Shaping a nanobody against the DM10 domain of human nucleoside diphosphate kinase homolog 7

A surface that mixes charged side chains, exposed backbone and small greasy patches poses a chemical problem: a binder must cover the greasy parts while replacing the hydrogen bonds that polar groups give up when they leave water. Our site, on the DM10 domain of human nucleoside diphosphate kinase homolog 7, is such a surface.

Target sequence: HSERFVFIAEWYDPNASLLRRYELLFYPGDGSVEMHDVKNHRTFLKRTKYDNLHLEDLFIGNKVNVFSRQLVLIDYGDQYTARQLGSRK

Starting nanobody (VHH): EVQLVESGGGLVQPGGSLRLSCAASGFTLSDHFMSWVRQAPGKGLEWIGRIGIGGYTHYNPSLKSLVTISRDNSKNTLYLQMNSLRAEDTATYYCAKADPGSFYLYSLDGFDYWGQGTTVTVSS

Predicted structure:
Amino acid sequence: HSERFVFIAEWYDPNASLLRRYELLFYPGDGSVEMHDVKNHRTFLKRTKYDNLHLEDLFIGNKVNVFSRQLVLIDYGDQYTARQLGSRK
Amino acid sequence: EVQLVESGGGLVQPGGSLRLSCAASGFTLSDHFMSWVRQAPGKGLEWIGRIGIGGYTHYNPSLKSLVTISRDNSKNTLYLQMNSLRAEDTATYYCAKADPGSFYLYSLDGFDYWGQGTTVTVSS
């Protein structure tokens, strides 16, 4: 029941030579993150606190690190996120 | 006022292709998540897919090989390309606009406006 923001995030997997896409969820109330595999509709990273991602990092085009993966934020994941964060330049 | 008007439906033979249009007015289509939904005769609503504000598309896994969603922002129009049509694709097809507060990623909830629908019949 806490506020969350959702982005579509893309990771180049060097071992598979593929782009992989995730929904990246960020919960500003406790600084936790969660990731879902878009293609398979399943949890990739269960919700966990992650101190190295902050609200100011969340904008389209930005590169963010989630543990060992550098992700590129390529789109908003839901309309709420787009409305709340879409005016950032 | 917000309006969504679907068009392009009709009779098509099995194996055929069809492109549906959804003309939007009263809002800028590219500012909102937009979805296509269908309802076969006597069945419930089935979500087909969506296009996000940045243009990223996401599809119902059971339909992803058959459909492509696109848009033309200069015409404020959403499209659904359907290929290799089968009798089970006979349905009324709707476009739907996401509610600005929507959190739902993969469901039929969270739409505030729907079109009237356009009917596709796939028959020999």

All structures and binding effects here are computed rather than measured. Residues are numbered sequentially along each chain, without an antibody numbering scheme. Substitutions are always in the binder, whose binding loops are CDR1, CDR2 and CDR3. Each candidate is built from and compared with the reference, the best design so far.

1. Q: Binder F33 lies against target Y76 through Q79, R50 grazes target E23 and G77, H58 meets target V38 and H41, and F103 contacts target R4 and Y80. Does F33L/R50N/H58D/F103Y make the binder less sticky? A: Yes, it is predicted to be less sticky. No reliable pose emerges, and with all three loops altered, no single substitution can be blamed.

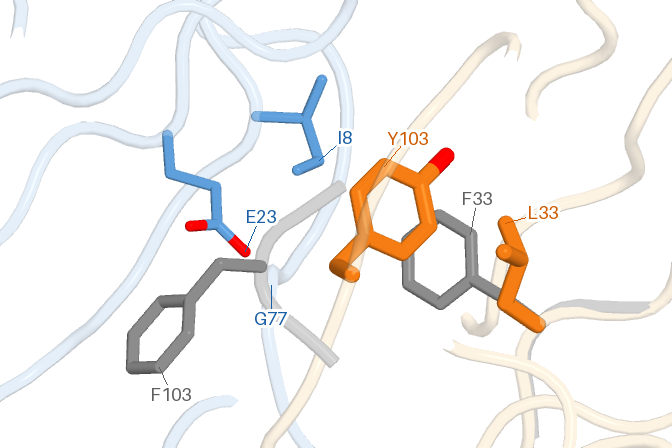
F103Y and F33L near target I8, E23 and G77, with the old binder laid onto the new pose; old side chains are gray, new ones orange and target residues blue. In every panel, a dashed line is a polar contact in that particular model; the text follows the consensus of the predictions, so the two can differ.

2. Q: I53, in CDR2, lightly brushes target D75, Y76, Q79 and A82. Where does I53S land relative to the reference? A: Below it in predicted binding. The pose is uncertain, but a small polar serine may give up useful nonpolar cover, however light the original contact looks.

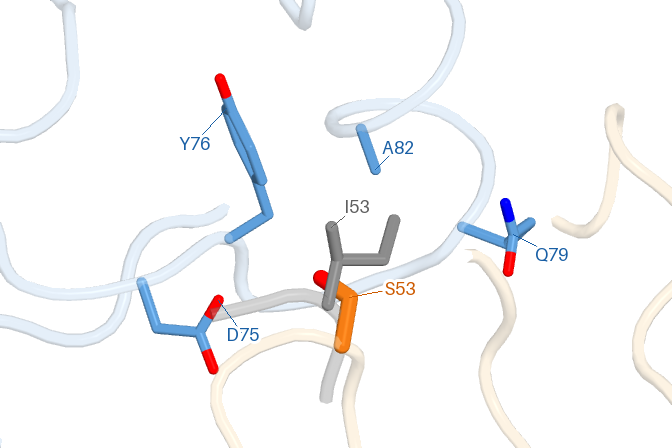
I53S beside target D75, Y76, Q79 and A82.

3. Q: D31 in CDR1 has a backbone hydrogen bond with target Q79, while Y56 in CDR2 rests on target I8, R21 and D75. If D31H/Y56M is the only difference, does binding stay the same? A: No, it is predicted to decrease. Losing the broad tyrosine ring is a plausible cause, though there is no dependable pose and neither substitution is tested alone.

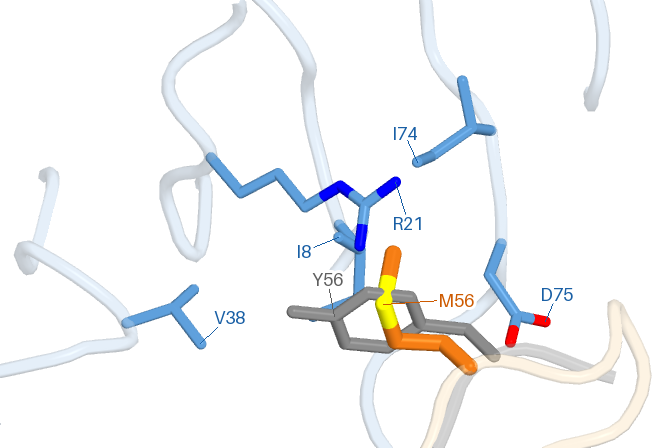
Y56M among target I8, R21, V38, I74 and D75.

4. Q: In CDR3, S102 bonds backbone to backbone with target Y80, and F103 contacts target R4 and Y80. Binder I53 skims the patch around target Y76. Does I53V/S102D/F103Y retain, exceed or fall short of the reference's binding? A: It roughly retains it, by prediction, so the starting design stays. The changes seem tolerated together, but the pose is too uncertain to show how.

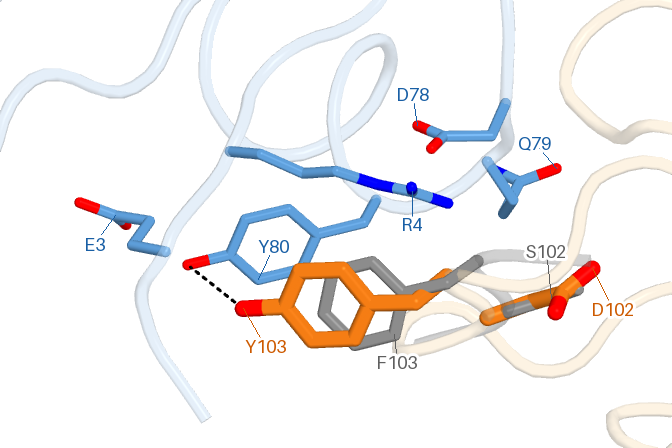
F103Y and S102D near target R4, D78, Q79 and Y80.

5. Q: Binder D31 and A98 contact target Q79, while binder R50 and G52 graze target E23, G77 and D75 between them. Does D31H/R50Q/G52N/A98N bind more tightly or more loosely? A: More loosely, the model predicts, and without a settled pose. Asparagine might crowd places that held only glycine or alanine, but the other substitutions could equally be responsible.

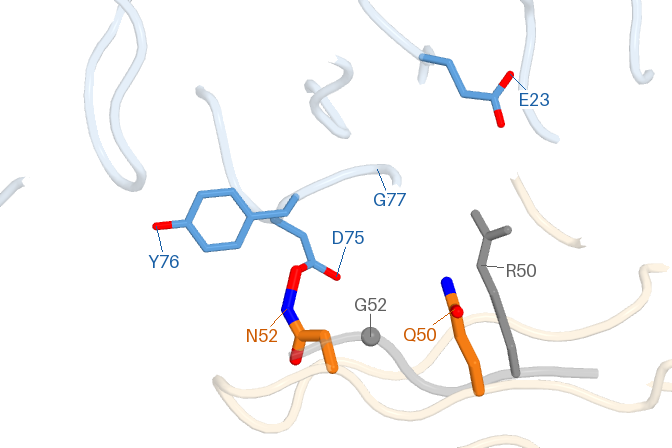
G52N and R50Q near target E23, D75, Y76 and G77.

6. Q: F33, in CDR1, spreads across target Y76, G77, D78 and Q79. Does F33L alone make the binder less sticky? A: No, it is predicted to be slightly stickier, and it becomes the reference. Leucine covers only target D78 and Q79, keeping the backbone hydrogen bond to the latter. Binder P100 now reaches target Q79 and binder F103 reaches target H1, although other contacts go. Perhaps the smaller side chain lets the loops resettle.

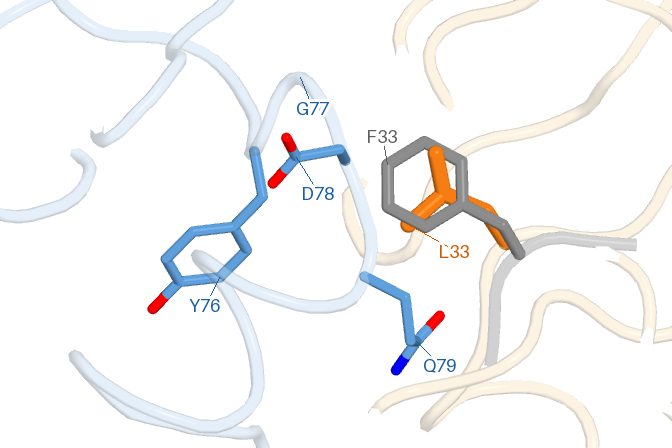
F33L against target Y76, G77, D78 and Q79.

7. Q: Binder H32 and A98 lean on target Q79, G54 has a backbone hydrogen bond with target D75, and S102 now just grazes target Y80. Where does H32S/G54R/A98P/S102D land? A: On par in predicted binding, so it is not kept. S32 hydrogen-bonds to target Q79 and R54 reaches target I60, but binder F103 leaves target H1 and Y80. Gains and losses may cancel.

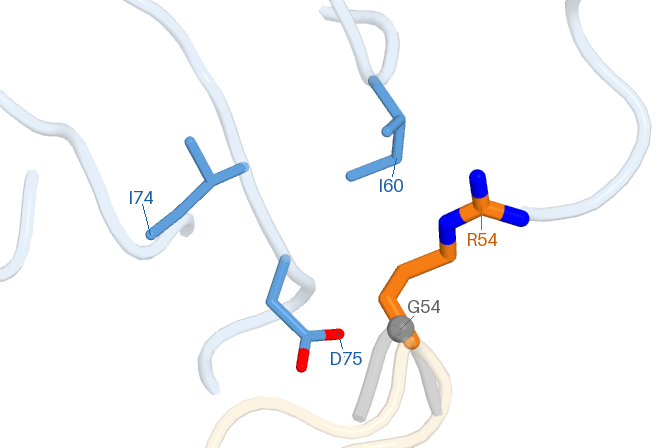
G54R beside target I60, I74 and D75.

8. Q: Y104, in CDR3, makes only glancing contact with target D78. With Y104R as the sole difference, does binding remain the same? A: No, predicted binding falls sharply, and no trustworthy pose is found. An arginine near an aspartate sounds attractive, and the faint original contact does not explain the loss. The substitution may disturb this version of the loop.

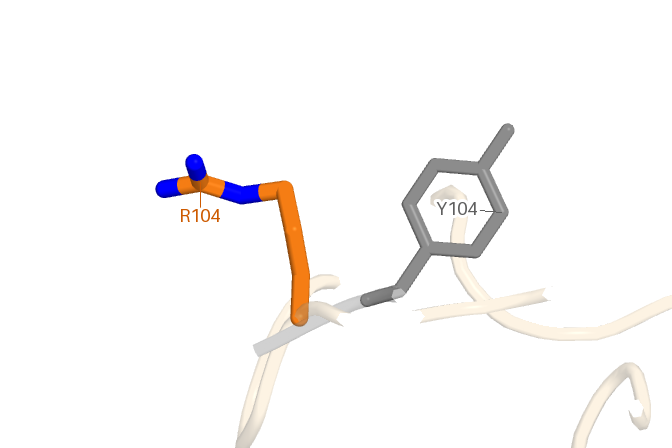
Y104R, with no target residue close enough to be drawn.

9. Q: P100, in CDR3, sits against target Q79 and R83. Does P100E retain, exceed or fall short of the reference's binding? A: It falls slightly short in the prediction. E100 makes backbone hydrogen bonds with target Y80 and R83 but no salt bridge. Binder F103 slips off target H1 and Y80, and binder L105 off target V6, which may outweigh the new contacts.

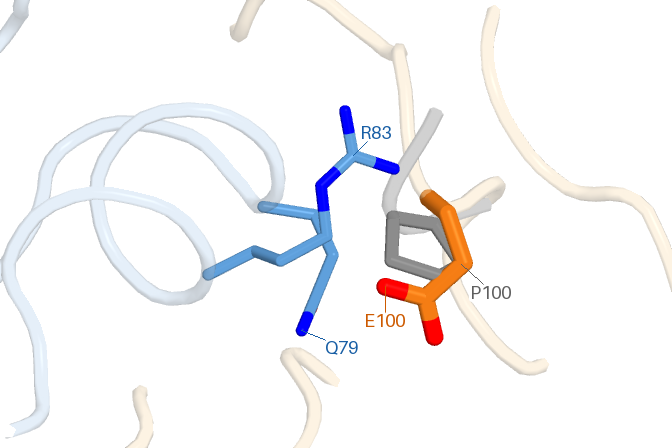
P100E next to target Q79 and R83.

10. Q: Binder H32, I53 and L105 rest on target Q79, Y76 and V6 respectively, and binder G54 bonds to target D75. Is H32L/I53Y/G54Y/L105H a tighter or a looser binder? A: Looser, as modelled. With no clear pose, we can only suspect that adjacent tyrosines crowd CDR2, or that histidine suits the nonpolar valine poorly.

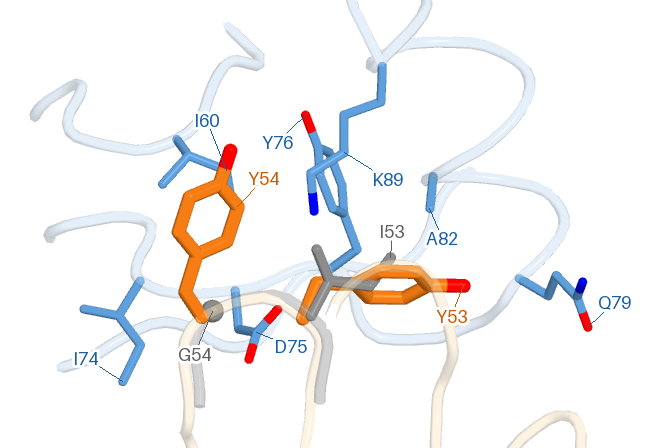
I53Y and G54Y near target I60, I74, D75, Y76 and A82.

11. Q: Binder H32 and L33 touch target Q79, I53 touches target Y76, and F103 lies on target H1, E3 and Y80. Does H32S/L33F/I53V/F103Y make the binder less sticky? A: No, it is predicted to be about equally sticky, and the reference stands. S32 and Y103 hydrogen-bond to target Q79 and H1 respectively, F33 regains its wider footprint, and V53 adds target A82. Packing lost by binder P100 and L105 may offset this.

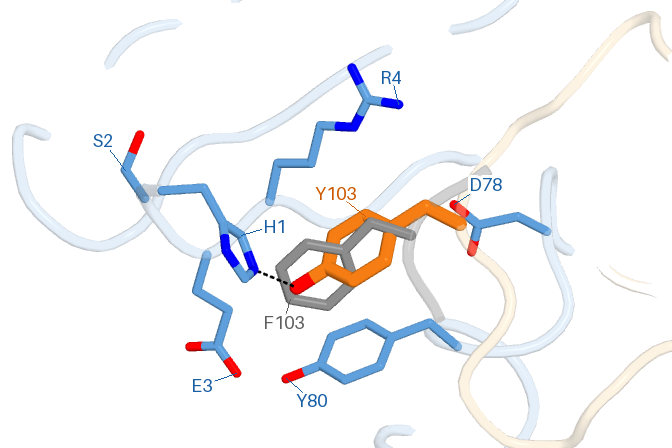
F103Y among target H1, E3, R4 and Y80.

12. Q: Binder I53 rests on target Y76, and binder P100 on target Q79 and R83. Where does I53V/P100E land? A: About level in predicted binding, leaving the reference unchanged. V53 adds a backbone hydrogen bond to target D75, while E100 meets target R83, still without a salt bridge. Comparison with candidate 9 suggests that valine recovers the small cost of P100E.

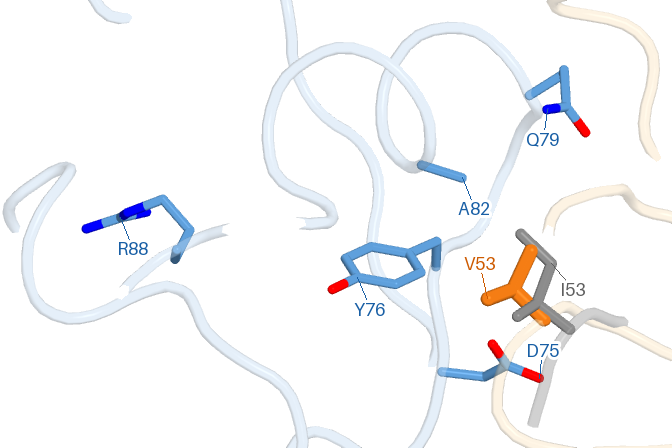
I53V near target D75, Y76, Q79 and A82.

13. Q: Binder F103 lies against target H1, E3 and Y80. If F103H is the only change, does binding stay the same? A: No, it is predicted to increase, and F103H joins F33L in the reference. H103 keeps target Y80 and makes a backbone hydrogen bond to target R4, while binder S102 regains its backbone bond with target Y80. A smaller, more polar ring may sit more comfortably beside these charged residues.

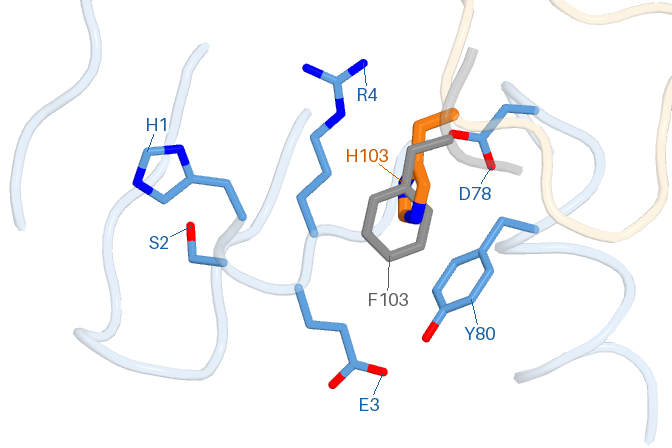
F103H among target H1, E3, R4, D78 and Y80.

14. Q: Binder H32 touches target Q79, I53 touches target Y76, P100 skims target Q79, Y80 and R83, and H103 holds target R4 and Y80. Does H32S/I53V/P100E/H103Y bind more tightly or more loosely? A: More loosely, by prediction. Y103 keeps the histidine's contacts and E100 hydrogen-bonds to target Q79, but S32 and V53 hardly reach the target, and binder L105 leaves target V6. Thinner packing may be the cost.

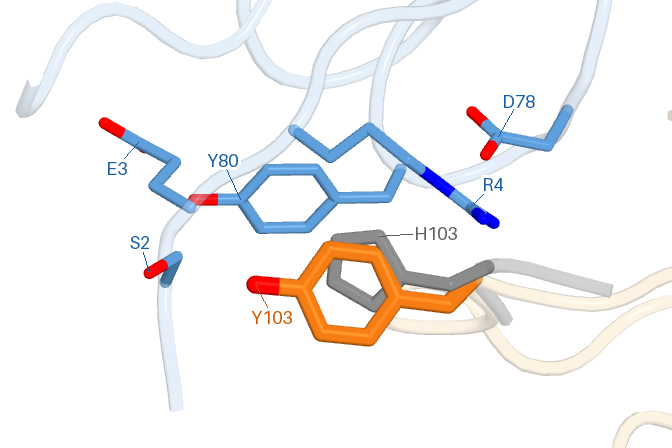
H103Y near target E3, R4, D78 and Y80.

15. Q: In CDR3, P100 and G101 graze the helix carrying target Y80, H103 contacts target R4 and Y80, and Y104 brushes target D78. Does P100E/G101Y/H103Y/Y104R make the binder less sticky? A: No, it is predicted to be far stickier, and all four substitutions are kept. The pose shifts. E100 forms a salt bridge with target R83 and bonds backbone to backbone with target Q79 and Y80. Y101 takes over the contacts with target R4 and Y80, while Y103 moves onto target R4, V6, E23, L25 and H36, hydrogen-bonding to the last. R104 only grazes target E23 and H36. Since P100E and Y104R each did harm alone in an earlier reference, the gain probably comes from a cooperative rearrangement of the loop.

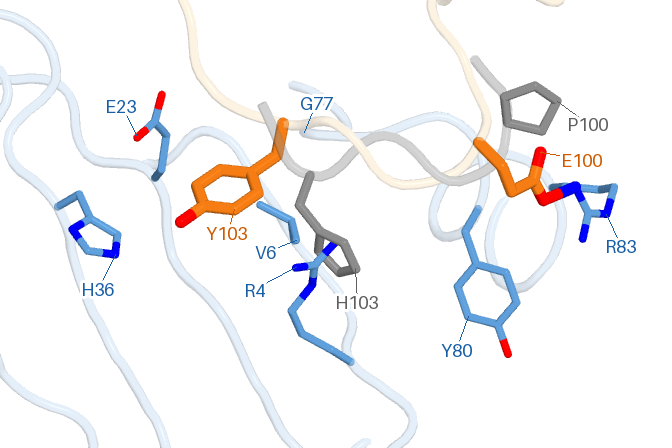
H103Y and P100E near target R4, V6, E23, H36, Y80 and R83, with the old binder laid onto the new pose.

16. Q: Binder H32 leans on target Q79, and binder I53 now only skims target D75, Q79 and A82. Where does H32S/I53V land? A: Slightly above the reference in predicted binding, and it takes over. S32 eases away from target Q79, while V53 settles against target A82. Valine may fit that small nonpolar spot better in the shifted pose, though the two substitutions are not separated.

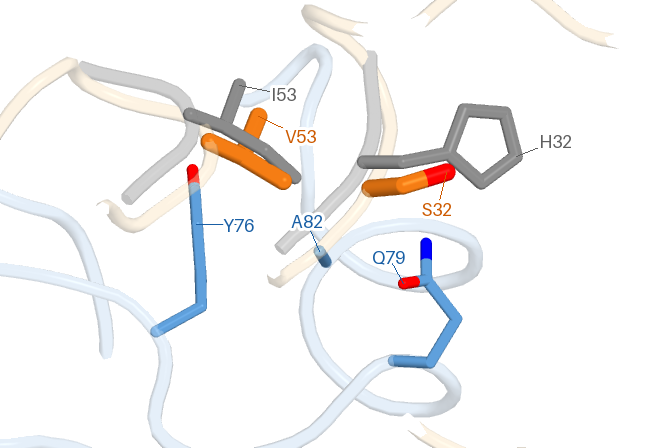
I53V and H32S near target Y76, Q79 and A82.

17. Q: Binder T57 in CDR2 and D99 in CDR3 faintly contact target R21 and Q79 respectively, and binder Y106 rests on target H41. With T57I/D99G/Y106D, does binding remain the same? A: No, it is predicted to increase, and these substitutions are kept. D106 stays against target H41 and adds a hydrogen bond to it, I57 has no stable contact, and G99 remains marginal. Binder L33, G55 and Y56 also gain contacts. The carboxylate may suit the histidine, or glycine may relax the loop, but the credit cannot be divided.

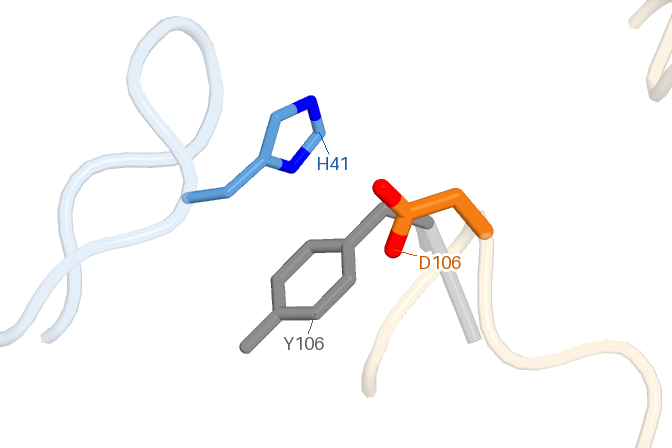
Y106D beside target H41.

The best design is candidate 17, predicted to bind far better than the start, with a confidently modelled interface. It carries H32S/F33L/I53V/T57I/D99G/P100E/G101Y/F103Y/Y104R/Y106D.

Final sequence: EVQLVESGGGLVQPGGSLRLSCAASGFTLSDSLMSWVRQAPGKGLEWIGRIGVGGYIHYNPSLKSLVTISRDNSKNTLYLQMNSLRAEDTATYYCAKAGEYSYRLDSLDGFDYWGQGTTVTVSS

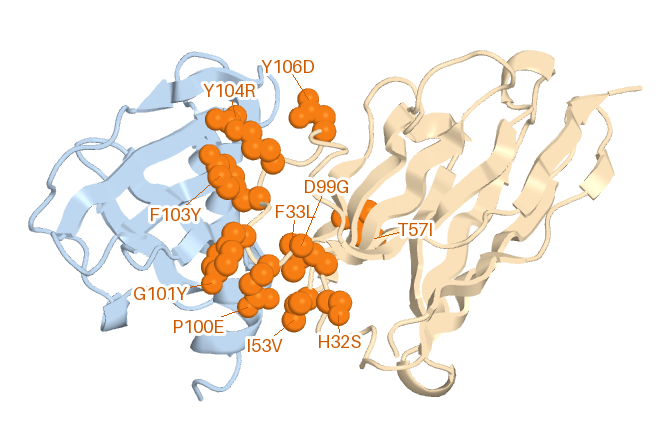
The whole final complex, with the target pale blue, the binder pale orange and side chains that differ from the start as orange spheres.

What does this target want from a binder? The predictions favor CDR1 and CDR2 loops that follow target D75 through Q79 with backbone hydrogen bonds, involving binder D31, L33, G54, G55 and Y56, while binder R50 bonds to the backbone of target G77. Modest nonpolar side chains suit binder positions 33 and 53, and the tyrosine retained at 56 covers target I8, R21 and I74.

In CDR3, the predictions favor a set that works together: glutamate at 100 for target R83, tyrosine at 101 for target Y80, and tyrosine at 103 for the strand surface around target V6, L25 and H36. Arginine at 104 and aspartate at 106 supply hydrogen bonds to target H36 and H41 respectively.

They argue against serine at binder position 53, and against introducing R104 or, more mildly, E100 on its own. Replacing binder R50 or Y56, or putting tyrosines at both 53 and 54, also looks risky, although those substitutions appear only in combinations.